A minibinder against an LprI family lysozyme inhibitor

The surface our binder covers is mostly helical, with loops along its edges, and it mixes hydrophobic side chains with acidic ones. It belongs to a lysozyme inhibitor LprI family protein from an unclassified Methylomonas.

Here is the target sequence: MRALFFASLLFSYSRILLAESNCVVPNAHYEDIACAIEAFNSVEGQLNHTYKALFESMGSEDRAKLKEAQLAWVQFRDADTAFAYASSGEEGSLGALISTNHKLDITLERIKQLKGFAMDRTN

And here is the starting minibinder, 92 residues long: DDLDPDDFTVRVKFFDGAIVEFVSKDGKTRFYFVIFENDDGELAYDVIYRSNDYIFEYSGKVAEDFDLDDPEEVKEIARELLEKVLEIIKSQ

The structures and binding outcomes that follow all come from a structure prediction model, and none has been measured. The binder meets the target with a sheet of strands and their connecting loops. Every swap is in the binder, and each variant is compared with the baseline, the best design up to that point.

We begin in the binder's helix with E76->K, E80->R and L81->F, a predicted loss. Of the original residues, only E80 reaches the target, just brushing its F5. The model cannot place the variant with confidence, so contacts offer no explanation, and we keep the starting design.

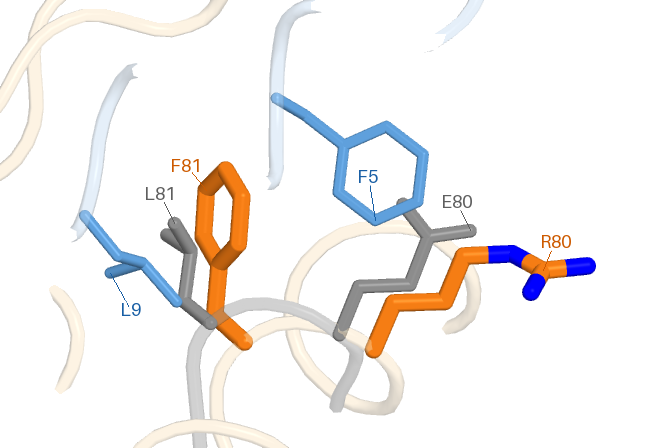
E80->R and L81->F near the target's F5 and L9, with old side chains in gray, new ones in orange and target residues in blue. Each close-up shows one of several predicted models, with close polar atoms joined by dashes; the text follows the consensus of the predictions, so the two can differ.

With D16->G, F36->Y and I55->R, the design is more likely to bind, by the model. On strand 5, an isoleucine that only grazed the target becomes an arginine that forms a salt bridge with the target's D32, while the binder's R50 loses its own bridge there. Glycine at loop position 16 gives up most of the contact with the target's Y85, and tyrosine at 36 lies against the target's E91 and G92 as phenylalanine did. No swap can be credited alone, and all three enter the baseline.

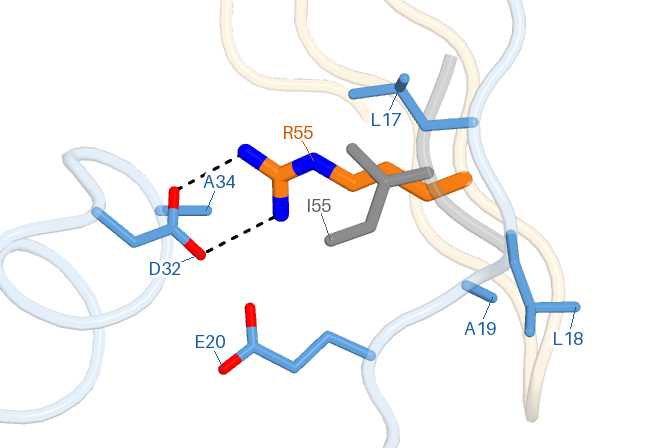
I55->R beside the target's L17, L18, A19, E20, D32 and A34.

The loop swaps G17->V and D39->K bring a predicted gain. Valine supplies a hydrophobic side chain that rests on the target's Y85 and A96. Lysine keeps the backbone hydrogen bond to the target's E91 and replaces a negative charge next to that glutamate, plausibly relieving repulsion. The binder also resettles, bringing its F14 against the target's A82 and K103. We carry both swaps forward.

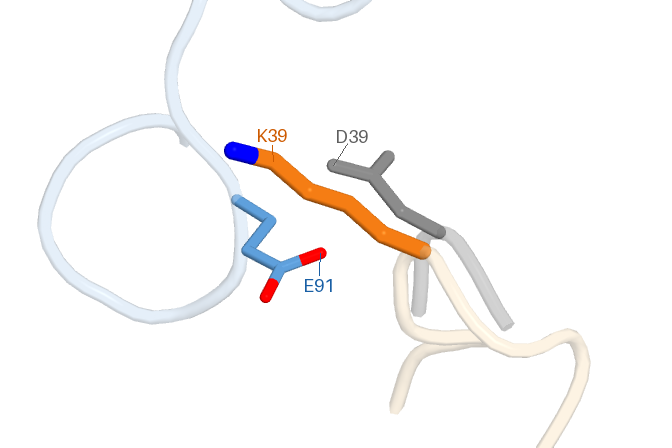
D39->K beside the target's E91, with the old binder laid onto the new pose.

V17->P, N52->E and R55->K leave predicted binding about unchanged. Proline covers the same patch as valine, and glutamate at loop position 52 makes no lasting contact. Lysine forms a salt bridge with the target's D32, which arginine only skims in this baseline. Small hydrophobic contacts disappear elsewhere, perhaps offsetting that bridge, and the baseline stays.

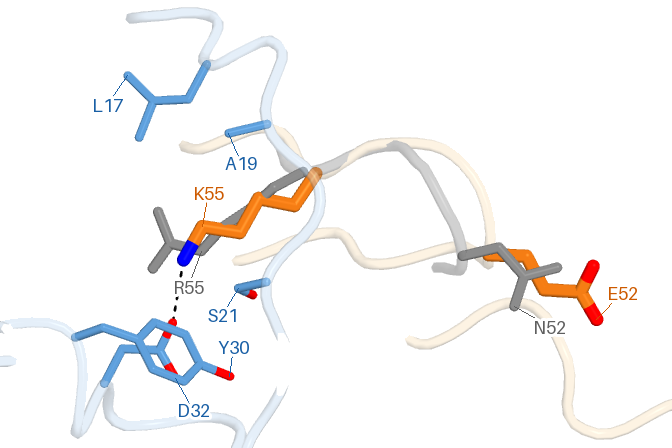
R55->K and N52->E with the target's L17, A19, S21, Y30 and D32, the old binder laid onto the new pose.

V17->L, E21->K and R55->F make a variant that is far less likely to bind, by the model. Leucine still reaches the target's Y85 and A96, and lysine on strand 2 gains a salt bridge to the target's E38. Phenylalanine, however, finds little to rest on and cannot pair with an acid. As the binder moves, its hydrogen bonds to the target's N41 and K103 break. Either the lost charge or the larger leucine could be responsible, and we keep none of these swaps.

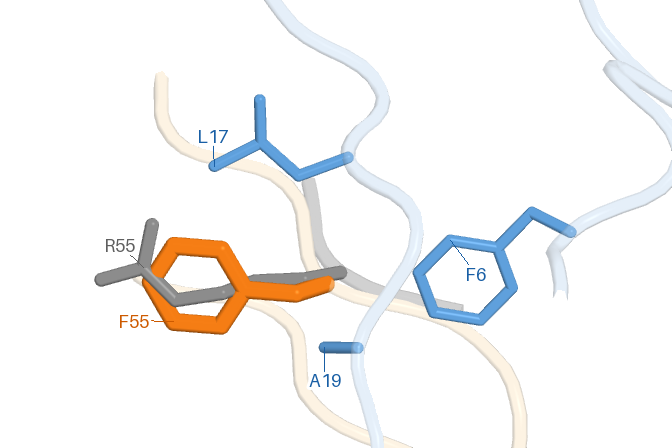
R55->F with the target's F6, L17 and A19, the old binder laid onto the new pose.

For K13->Y, E21->K and N52->E, the result is a predicted gain. On strand 1, tyrosine keeps the lysine's hydrogen bond to the target's N41 and lays a ring against the target's I37. The salt bridge to the target's E44 passes to the binder's R11. Lysine at 21 again pairs with the target's E38, suggesting that it was not the trouble in the previous variant, while glutamate at 52 holds no contact. This becomes the baseline.

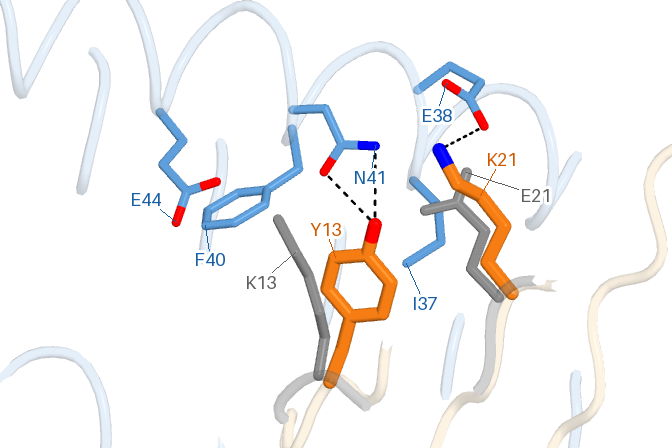
K13->Y and E21->K among the target's I37, E38, F40, N41 and E44.

F14->Y, G16->A and D46->L give a large predicted loss. In the baseline, the binder's D46 on strand 4 hydrogen bonds to both the backbone and the side chain of the target's S93, which leucine's side chain cannot do. Alanine may also restrict a loop that glycine leaves free to bend. These are guesses, since the model finds no reliable arrangement for the variant, and we set it aside.

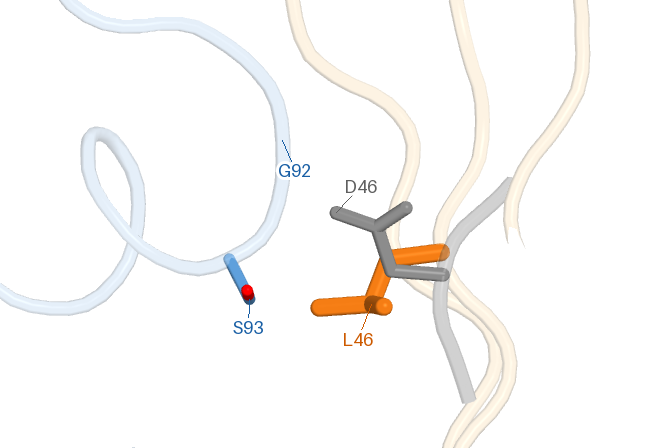
D46->L near the target's G92 and S93, with the variant laid onto the earlier design's pose.

The variant with F15->M, R30->K and R50->L is more likely to bind, by the model. Methionine in the loop touches less than phenylalanine did, but keeps the target's F40, T100 and K103 and the backbone hydrogen bond to its S99. Its flexibility may let the neighbors settle: the binder's Y13 now reaches the target's F40, and its F14 meets the target's D78 and A82. The arginine swaps give up salt bridges to the target's E38 and D32, so those particular bridges appear dispensable. All three swaps join the baseline.

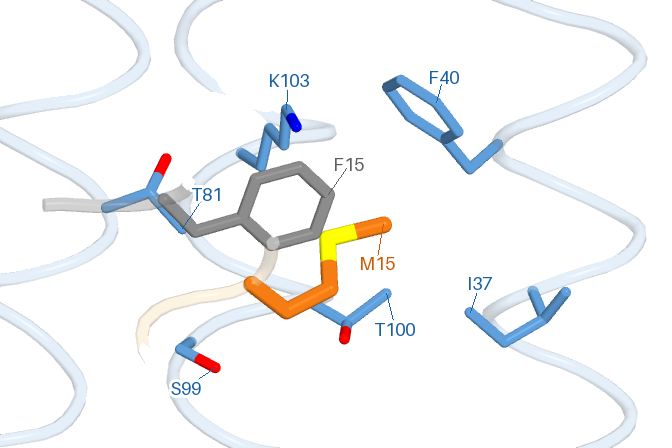
F15->M among the target's I37, F40, T81, S99, T100 and K103.

Y32->F with A63->L makes no real difference to the prediction. On strand 3, phenylalanine covers the target's A34, I37 and E38 as tyrosine did, but without the hydrogen bond to E38, which gains a salt bridge from the binder's K30. Loop position 63 stays clear of the target. The ring seems to matter more than its hydroxyl, and the baseline stands.

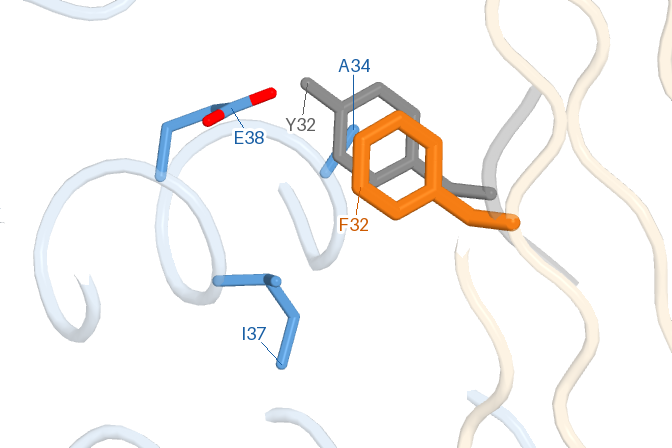
Y32->F against the target's A34, I37 and E38.

A large predicted loss follows G16->L, K30->R and Y36->N. Asparagine on strand 3 hardly reaches the target's E91 and G92, where the tyrosine ring lay, and leucine only skims the target's Y85. Close to position 16, the binder's F14 loses its hold on the target's D78 and K103, which suggests a disturbed loop. Arginine restores a salt bridge to the target's E38, but that does not rescue the variant, and we drop it.

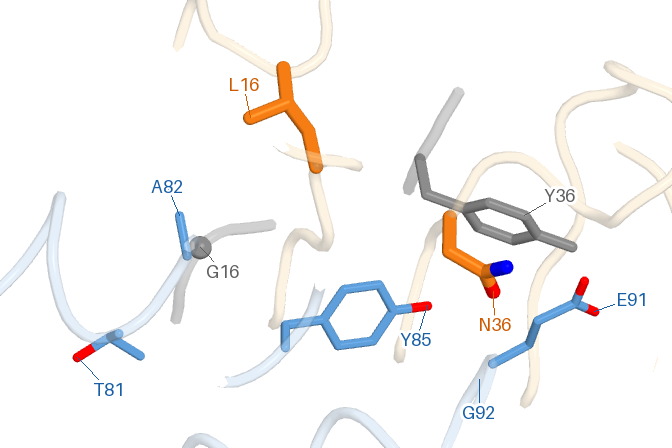
Y36->N and G16->L near the target's T81, A82, Y85, E91 and G92.

R11->L, K39->N and R55->Q leave the design much less likely to bind, by the model. Leucine on strand 1 touches the target's I37 but forfeits the arginine's bonds to its N41 and E44, and the binder's nearby Y13 loses its contacts too. In the baseline, R55 bridges to the target's D32, leans on its I16 and bonds backbone to backbone with its S14; glutamine only grazes them. Asparagine stays engaged with the target's E91, so the lost arginines are the likelier cause. The baseline is unchanged.

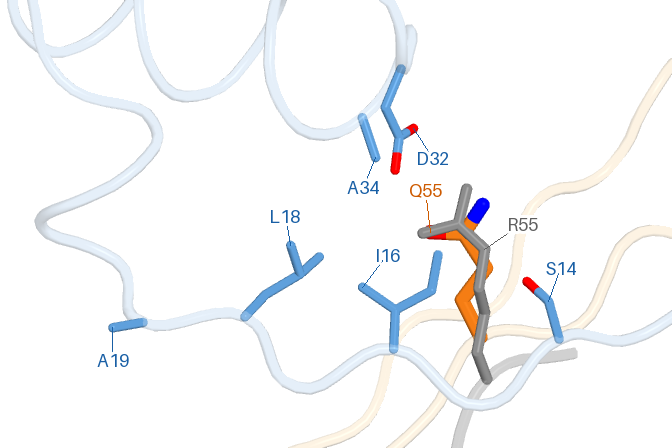
R55->Q with the target's S14, I16, L18, A19, D32 and A34.

Combining D46->E, I48->H and R55->Q produces a predicted loss. Glutamate preserves the hydrogen bonds to the target's S93, and histidine, also on strand 4, bonds to that serine and rests on the target's I33. Glutamine at 55 loses hold of the target altogether. That points to the missing arginine, though it is not isolated, and we keep the baseline.

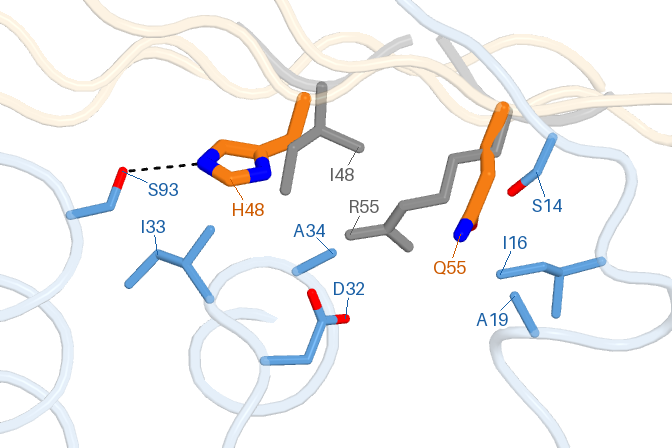
R55->Q and I48->H with the target's S14, I16, A19, D32, I33, A34 and S93.

By the model, F14->L, M15->G and Y58->F make binding less likely. Leucine lets go of the target's D78 and A82, and glycine has no side chain to fill the space by its F40, T100 and K103. The backbone hydrogen bonds from both positions vanish as well. On strand 5, phenylalanine loses the tyrosine's contact with the target's F11. Each swap strips away contact, which may explain the result, and none is kept.

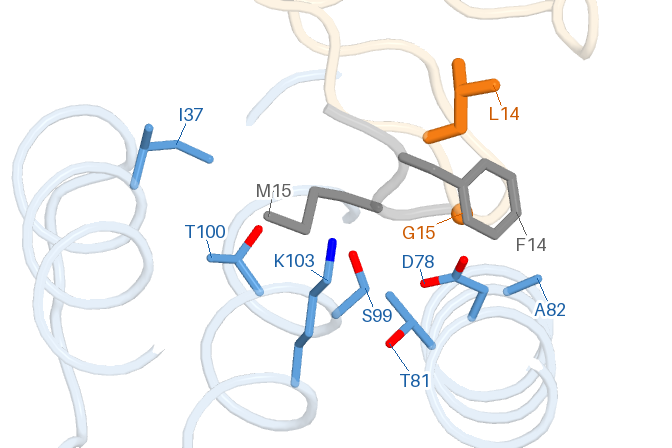
M15->G and F14->L with the target's I37, D78, T81, A82, S99, T100 and K103.

G16->M and Y36->W come out as a large predicted loss. Locally both look useful: methionine lies against the target's A82 and Y85, and tryptophan adds a hydrogen bond to its E91. Yet the binder shifts, and its F14 comes away from the target's D78, A82 and K103. This echoes the variant with leucine at 16, suggesting that a side chain there displaces its neighbor, although tryptophan's bulk may contribute. We stay with the baseline.

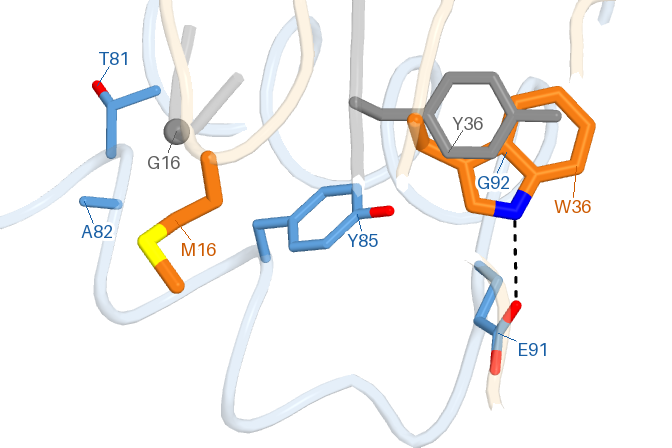
Y36->W and G16->M near the target's T81, A82, Y85, E91 and G92.

With D46->Y, E52->I and R55->P, the model finds the design less likely to bind. Tyrosine touches the target's S93 but loses the aspartate's hydrogen bonds. Proline has neither a charge nor a backbone NH, and the links to the target's S14, I16 and D32 all go. Isoleucine at 52 makes no lasting contact. The missing polar bonds are a reasonable explanation, and the baseline holds.

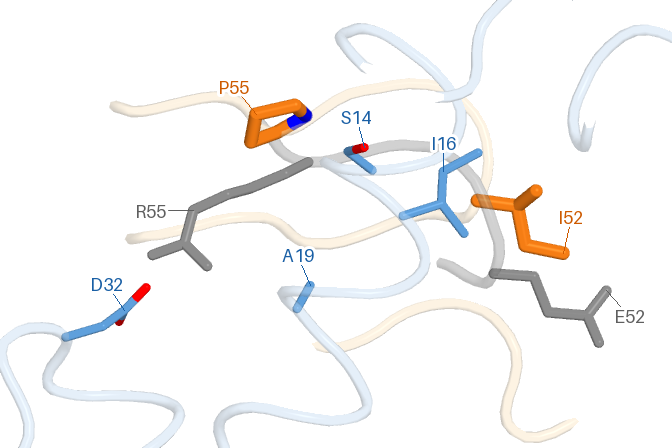
R55->P and E52->I with the target's S14, I16, A19 and D32.

R11->L, Y32->R and E52->L amount to a large predicted loss. Leucine at 11 again removes a partner for the target's N41 and E44, and arginine at 32 puts a charge where a ring covered the target's A34 and I37. Position 52 had little contact to lose. The model cannot settle on a placement, so these reasons rest on the baseline's contacts alone, and the variant is discarded.

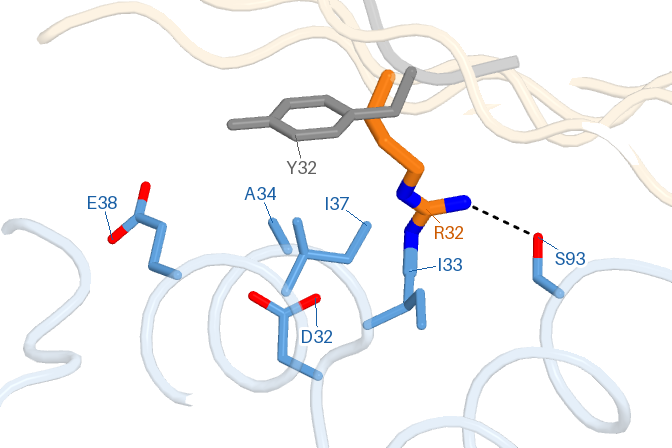
Y32->R with the target's D32, I33, A34, I37, E38 and S93.

The best design overall is the baseline reached with F15->M, R30->K and R50->L. It also carries K13->Y, D16->G, G17->V, E21->K, F36->Y, D39->K, N52->E and I55->R. By the model, it is far more likely to bind than the starting design, and its interface is predicted with confidence.

Here is its sequence: DDLDPDDFTVRVYFMGVAIVKFVSKDGKTKFYFVIYENKDGELAYDVIYLSEDYRFEYSGKVAEDFDLDDPEEVKEIARELLEKVLEIIKSQ

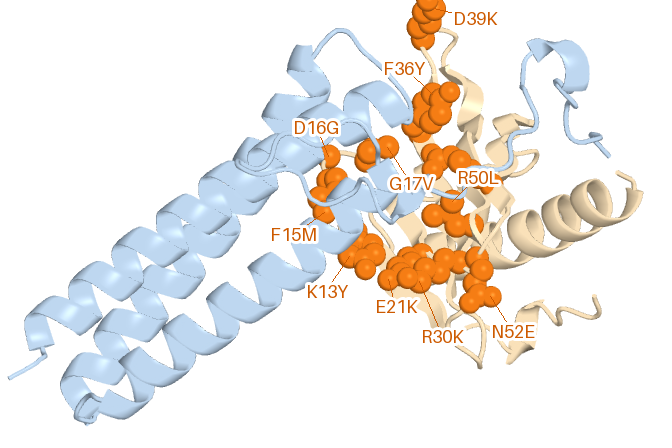
The whole final complex, with the target in pale blue, the binder in pale orange and side chains that differ from the start as orange spheres.

So what does this target want? Because the swaps came in groups, the answer is inferred from patterns. The predictions favor a hydrophobic center, with the binder's Y13, I19 and a ring at 32 over the target's I37, and its F14 and M15 reaching toward the target's A82, F40 and K103. They favor a compact nonpolar residue at 17 against the target's Y85 and A96, and a tyrosine-sized ring at 36 by the target's E91 and G92. The binder's V34 and Y58 add contacts with the target's A96 and F11, respectively.

Around that center, the predictions favor positive charge facing the target's acids: binder R11 for E44, K21 for E38, K39 beside E91, and arginine or perhaps lysine at 55 for D32. The binder's D46 suits the target's S93 as a hydrogen bond partner. The things to avoid are replacing glycine at 16, losing the charge at 11 or 55, shrinking 14 and 15, removing the rings at 32 or 36, and putting a hydrophobic side chain at 46. Above all, the predictions disfavor a new contact that comes at the expense of the binder's stretch from R11 to M15.